Designing a minibinder for an RNA-binding protein from Methanomassiliicoccales

Target, the RNA-binding protein or one domain of it: MSVIHLDFRTFAQATEVEENVRKAMTFATGCEEIAVDHSEGYHGNKILIMTCTLSRKADIRKFFRRLSREDLQLLLDSVDQRMDDDGQFFFRLDKQKAFLEELIISSGDDCVHVRAKVESYPKRREKALENAKAMLQELLDRQDK

Starting binder: GLPDFSKMSPEELKKYIKENAKEAIKYFKGRDPALLKIAKEALKNAEKSTNYKQLEWGLDDILIFLKYAKEAKKQ

This is the structural model for those sequences.
Amino acid sequence: MSVIHLDFRTFAQATEVEENVRKAMTFATGCEEIAVDHSEGYHGNKILIMTCTLSRKADIRKFFRRLSREDLQLLLDSVDQRMDDDGQFFFRLDKQKAFLEELIISSGDDCVHVRAKVESYPKRREKALENAKAMLQELLDRQDK
Amino acid sequence: GLPDFSKMSPEELKKYIKENAKEAIKYFKGRDPALLKIAKEALKNAEKSTNYKQLEWGLDDILIFLKYAKEAKKQ
């Protein structure tokens, strides 16, 4: 497993029920604990910032195995476009679908943000990209079994 | 008012995110440590990024900051 760290973040706006967003976040991430920061924002217009991290390779592998074949293929086809110079790649999970217990990659802004740190030796974007592609391909191959 | 992000080059989007993150840092300094941290992270991540998909994390932060700024002006 070449991903060594998964960071998740979502916002809960004043019009949302905190318990529902927390449920969506827990389902989406598989994290045991969700950190919640209460922000006063602009002039008391409150927002909640929900974050969690998976740092154990078993937990990270379990997360990626929950993605559909279609979404794993989408990530594999787009990981070059998603990866920054530090070997981190980004994607979104549909927050509303997560509340309904569906794990779906989203293109929308009402989402759970995911940042995946890819290990590489040497630490170069090109090497991290190769490792991420290999990992995603291995996950796809496993689903065929 | 928001730009059509689909018509921006990655460099134009990067500049947009960086400029708005700097404004958010100025506003939240001394006011909101959680949003200040996010704004600082958005600036740092934009500097590392060269592609639209890489910039999505920070763009979403900027859109939320702009939404809050708009709501504050109504009050």

Every structure and every verdict on binding here is computed, not measured.

1. Q: The starting binder is the first template, and its Tyr27, in helix 1, rests against target Tyr42. Does changing tyrosine 27 to isoleucine give a stronger or weaker predicted binder? A: Neither; it is about on par, and the template stays. Ile27 has no lasting contact with the target, and binder Phe28 and Ala69 also leave target Tyr42, which suggests these contacts contribute little.

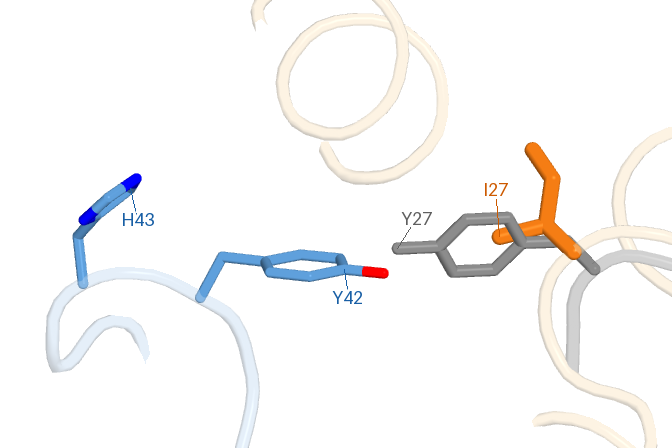
Tyrosine 27 to isoleucine near target Tyr42 and His43, with the old side chain gray, the new one orange and target residues blue. Here and below, any dashes link polar atoms that lie close in one sampled model; the discussion ignores those that don't recur across predictions.

2. Q: Binder Ile64, in helix 3, lies against target Phe11. If we change isoleucine 64 to leucine, is the binder expected to hold on any differently? A: Not really, so the template is unchanged. Leu64 keeps the contact and also reaches target Ile47, while binder Glu41 loses its salt bridge to target Arg9. The site seems to accept either hydrophobic shape.

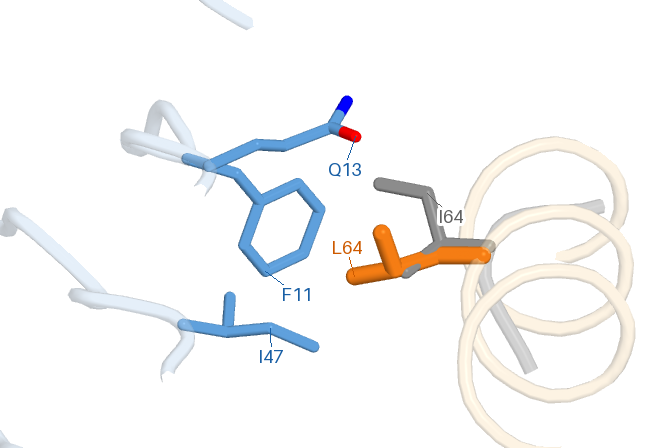
Isoleucine 64 to leucine, with target Phe11, Gln13 and Ile47.

3. Q: At the same contact with target Phe11, how does changing the binder's isoleucine 64 to glutamine rate for predicted binding? A: Beneficial, most likely, and this variant becomes the template. Gln64 still lies against target Phe11, and no new contact explains the gain. Perhaps a partly exposed position suits a side chain with a nonpolar stem and a polar tip.

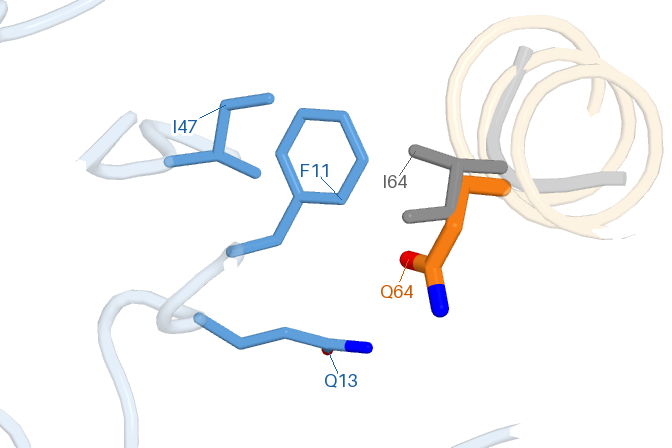
Isoleucine 64 to glutamine, with target Phe11, Gln13 and Ile47.

4. Q: Binder Phe28, in helix 1, touches target Tyr42. Would passing over phenylalanine 28 to leucine mean missing a better binder? A: No, it is predicted to bind about the same, and the template stands. Leu28 makes no consistent contact, and the binder shifts: its Trp57 gains contacts with target Asp7 and Arg9, while its Asp60 leaves target His113. This aromatic ring appears dispensable too.

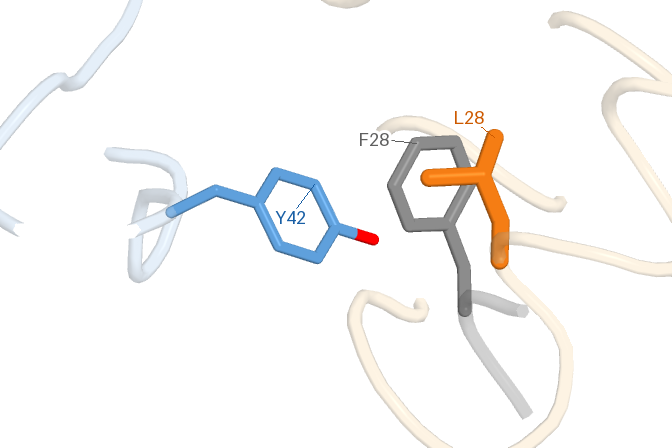
Phenylalanine 28 to leucine, with target Tyr42.

5. Q: Binder Leu35, in helix 2, sits against Ser39, Ile47 and Ile49 on the target's strands. Is the variant with leucine 35 to phenylalanine predicted to be stronger or weaker than the template? A: Weaker, so leucine stays. The variant has no reliably modelled position on the target, so its contacts cannot be read. A rigid ring may fit poorly where leucine meets the two isoleucines.

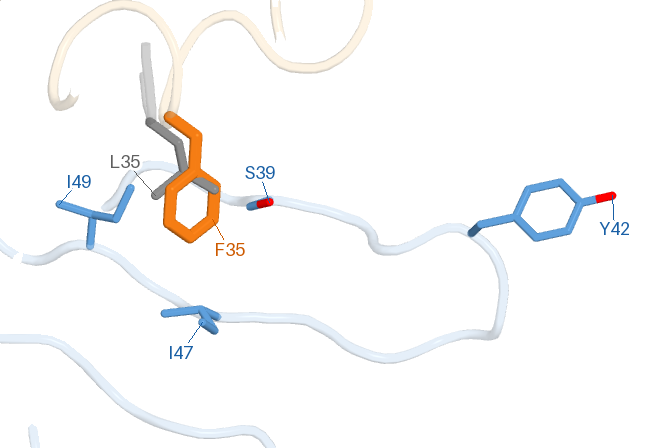
Leucine 35 to phenylalanine, with target Ser39, Tyr42, Ile47 and Ile49.

6. Q: Gln54, in a binder loop, hydrogen-bonds to the backbone of target Met83. With glutamine 54 to leucine, does the modelled hold on the target change? A: Not really, and glutamine is retained. Leu54 cannot make that side-chain bond, but lies against target Arg82, Met83, Asp84 and Phe90. Elsewhere, binder Leu35 moves off target Ile47 and Ile49. The new packing plausibly offsets the losses.

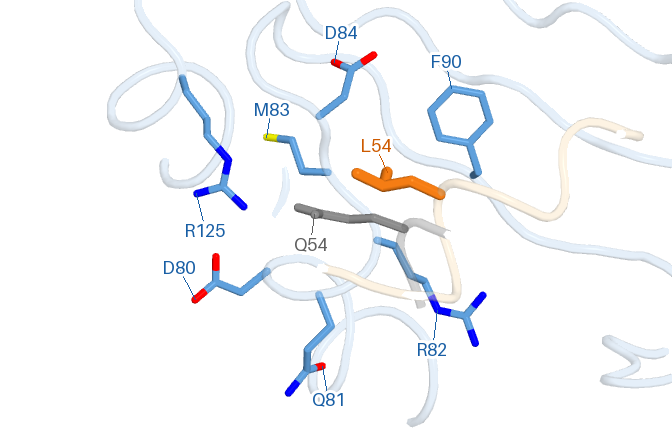
Glutamine 54 to leucine, with target Gln81, Arg82, Met83, Asp84 and Phe90.

7. Q: In the template, binder Leu35 still meets target Ser39, Ile47 and Ile49. How does leucine 35 to serine rate as a modification? A: Very harmful to predicted binding, so it is set aside. No dependable bound arrangement emerges. Since both a large aromatic and a small polar residue fare worse, the position seems to need a medium aliphatic side chain, whether to meet the target or to support the binder's fold.

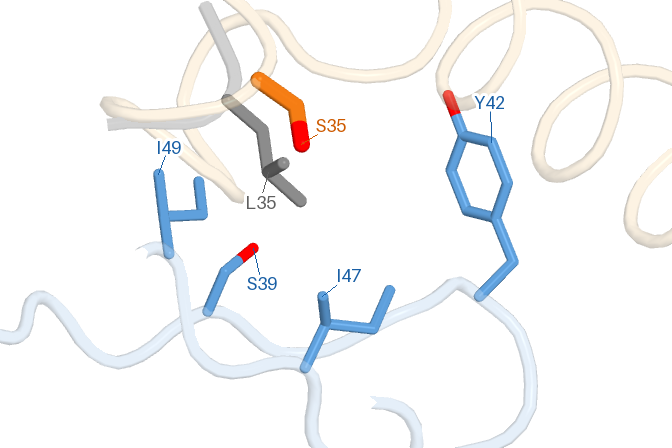
Leucine 35 to serine, with target Ser39, Tyr42, Ile47 and Ile49.

8. Q: Binder Asp32, in the loop before helix 2, hydrogen-bonds to target Ser39 and the backbone of target Glu40. Would skipping aspartate 32 to asparagine cost us a better binder? A: No, predicted binding declines, and aspartate stays. The variant's placement is uncertain. Asparagine is similar in size but neutral, and replaces an acceptor oxygen with a donor group, which probably suits these hydrogen bonds less well.

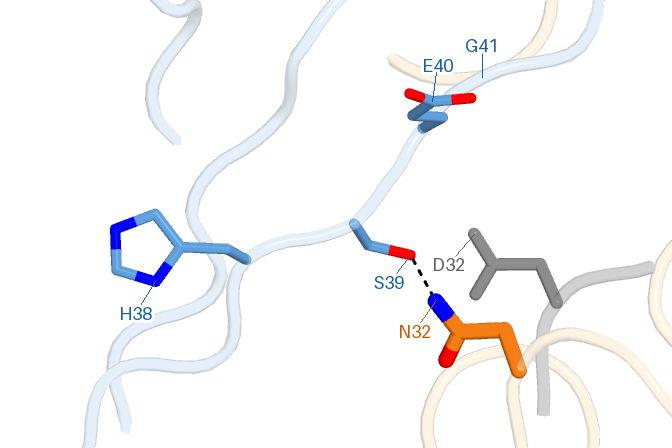
Aspartate 32 to asparagine, with target His38, Ser39, Glu40 and Gly41.

9. Q: The neighbouring binder residue, Arg31, only grazes target Glu40. Is arginine 31 to aspartate expected to make the binder stronger or weaker? A: Weaker, and the template is kept. The complex cannot be modelled with confidence, and so faint a contact hardly explains the decline. One possibility is that an extra negative charge is unwelcome next to binder Asp32 and near target Glu40.

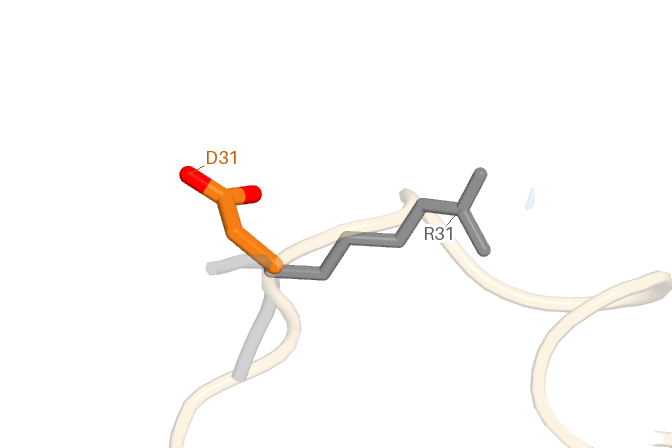
Arginine 31 to aspartate, with no target residue close enough to be drawn.

10. Q: Binder Lys53, in the loop before helix 3, lies against target Gln81 and Arg82, close to the arginine's positive charge. If we swap lysine 53 to glycine, does the binder hold on any differently? A: Yes, it is predicted to hold on better, and this becomes the template. Gly53 only brushes target Gln81, Arg82 and Phe90. The binder shifts, its Glu56 gaining contact with target Phe90 and a backbone hydrogen bond to target His113, while its Leu35 leaves target Ile47 and Ile49. Relief of charge repulsion is a likely reason, and a more flexible backbone may help.

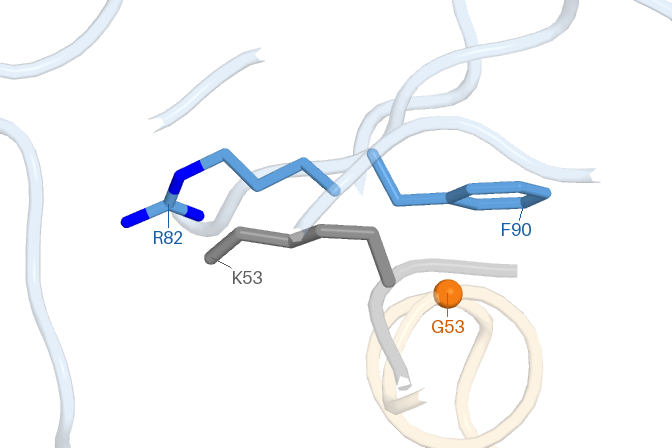
Lysine 53 to glycine, with target Arg82 and Phe90 and the old binder laid onto the new pose.

11. Q: In the same loop, binder Glu56 touches target Phe90, forms a salt bridge with target Arg92 and makes that backbone bond to target His113. How does glutamate 56 to lysine rate? A: Very harmful to predicted binding, so glutamate remains. No trustworthy complex results. The substitution removes an acid and puts a positive charge near target Arg82 and Arg92, probably turning attraction into repulsion.

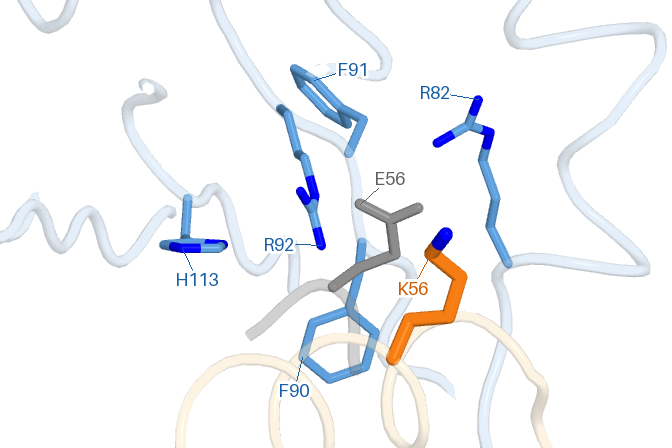
Glutamate 56 to lysine, laid onto the earlier design's pose, with target Arg82, Phe90, Arg92 and His113.

12. Q: Binder Asp32 now touches target Ser39 and hydrogen-bonds to the backbone of target Glu40 and Gly41, while binder Ile38, in helix 2, lies against target Arg9, Phe11 and Ile49. Would leaving out a variant combining aspartate 32 to serine and isoleucine 38 to alanine mean missing a better binder? A: No, predicted binding falls sharply, and neither is adopted. The binder finds no convincing position. Losing the carboxylate, the hydrophobic bulk or both could be responsible; this variant cannot separate them.

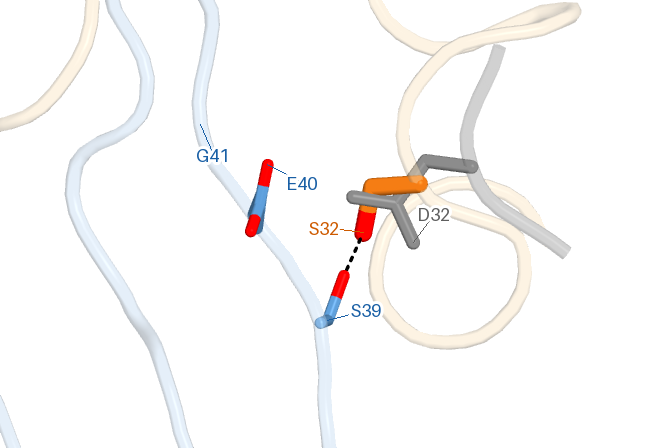
Aspartate 32 to serine, with target Ser39, Glu40 and Gly41.

13. Q: In helix 3, binder Asp61 touches target Phe11 and hydrogen-bonds to target His113, while binder Ala69 just skims target Gly41 and Tyr42. Is a variant with aspartate 61 to threonine and alanine 69 to serine stronger or weaker? A: Much weaker in the prediction, so the template stays. Neither new residue keeps a stable contact, and the binder shifts, its Glu56 no longer packing against target Phe90 and Arg92. Asp61 had more contacts to lose, but either substitution could contribute.

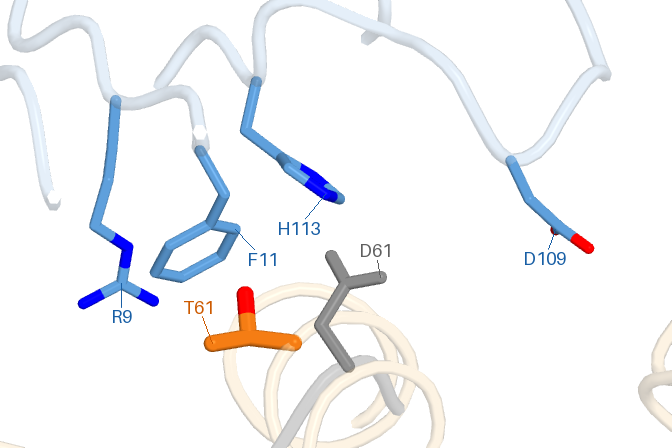
Aspartate 61 to threonine, with target Arg9, Phe11, Asp109 and His113.

14. Q: Binder Leu55, in the loop before helix 3, makes only glancing contact with target Arg92 and His113, and binder Leu66, in helix 3, has no regular target contact. With leucine 55 to aspartate and leucine 66 to phenylalanine, does the modelled hold change? A: Yes, it improves greatly, and both enter the template. Asp55 forms salt bridges with target Arg82 and Arg92 and lies against target Phe90, while binder Glu56 gives up its bridge to target Arg92. Binder Thr50 and Asn51 gain hydrogen bonds to target Asp85. Phe66 still makes no regular contact. Pairing one acid with two arginines is an appealing explanation, but neither substitution is tested alone, and Phe66 could act through the fold.

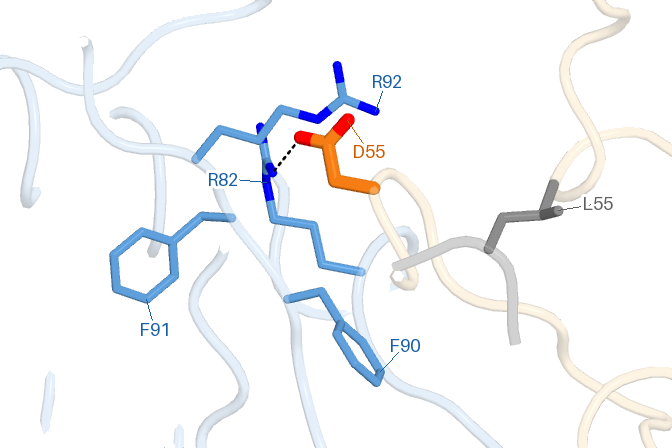
Leucine 55 to aspartate, with target Arg82, Phe90 and Arg92 and the old binder laid onto the new pose.

15. Q: Binder Tyr52, in the same loop, scarcely reaches target Gln81. How does tyrosine 52 to valine rate for predicted binding? A: Very harmful, most likely, so tyrosine is kept. Val52 has no persistent target contact, and binder Asn51 leaves target Arg125, although a few contacts appear elsewhere. These changes do not explain so large a drop. The tyrosine may help hold the loop in shape.

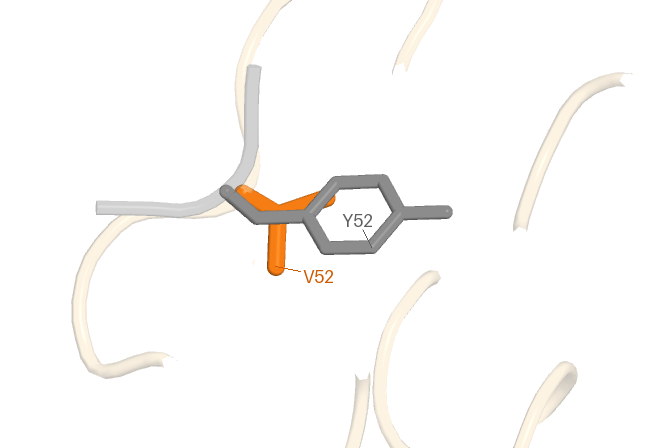
Tyrosine 52 to valine, with no target residue close enough to be drawn.

16. Q: Binder Glu56 now rests on target Phe90, near the like charge of target Asp84. Would passing over glutamate 56 to threonine mean missing a better binder? A: No, predicted binding declines steeply, and the template stands. Thr56 still touches target Phe90, but binder Asn51 loses a hydrogen bond to target Asp85 and its contact with target Arg125. Lysine and threonine both remove the acid, so its charge may matter near the target's arginines even without a salt bridge. Threonine's branching may also disturb the loop.

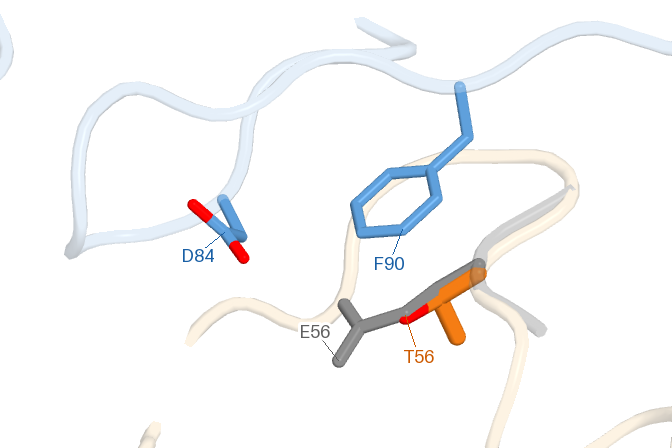
Glutamate 56 to threonine, with target Asp84 and Phe90.

The best design is variant 14, which carries lysine 53 to glycine, leucine 55 to aspartate, isoleucine 64 to glutamine and leucine 66 to phenylalanine. It is predicted to bind far better than the starting binder, with a confidently modelled interface.

Final binder: GLPDFSKMSPEELKKYIKENAKEAIKYFKGRDPALLKIAKEALKNAEKSTNYGQDEWGLDDILQFFKYAKEAKKQ

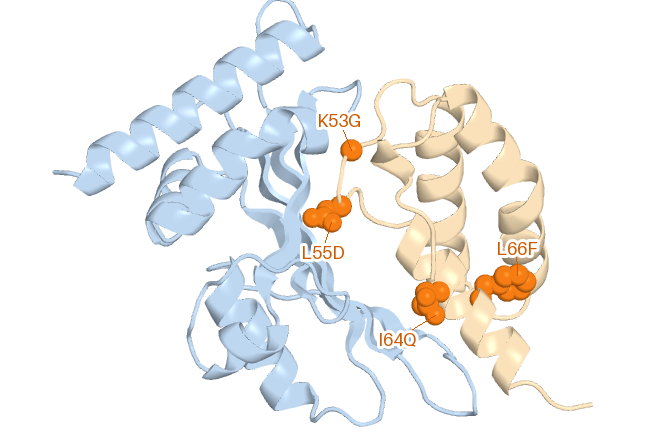
The whole final complex, with the target pale blue, the binder pale orange and the side chains that differ from the start as orange spheres.

What does this target want from a binder? The predictions favor acidic side chains around target Arg82 and Arg92. Binder Asp55 bridges both, Asp60 also pairs with the second, and position 56 does best as glutamate. Glycine is preferred to lysine at 53. Beside this patch, binder Thr50 and Asn51 hydrogen-bond to target Asp85, and binder Lys48 pairs with target Asp86.

On the target's strands, the favored design lays binder Trp57 across target Arg9, Phe90, His113 and Arg115, and sets hydrophobic Ile38 and Phe65 against target Phe11. Of these three binder residues, only Ile38 is varied, and never alone. Binder Asp61 hydrogen-bonds to target His113, and position 64 prefers glutamine to isoleucine. At the target's Ser39 and Glu40, the predictions favor aspartate at binder position 32.

They disfavor lysine or threonine at binder position 56, asparagine at 32 and aspartate at 31. They also favor keeping binder Leu35 and Tyr52, although neither is a main contact in the final complex. Binder positions 27, 28 and 54 tolerate the aliphatic replacements tried, without a predicted gain.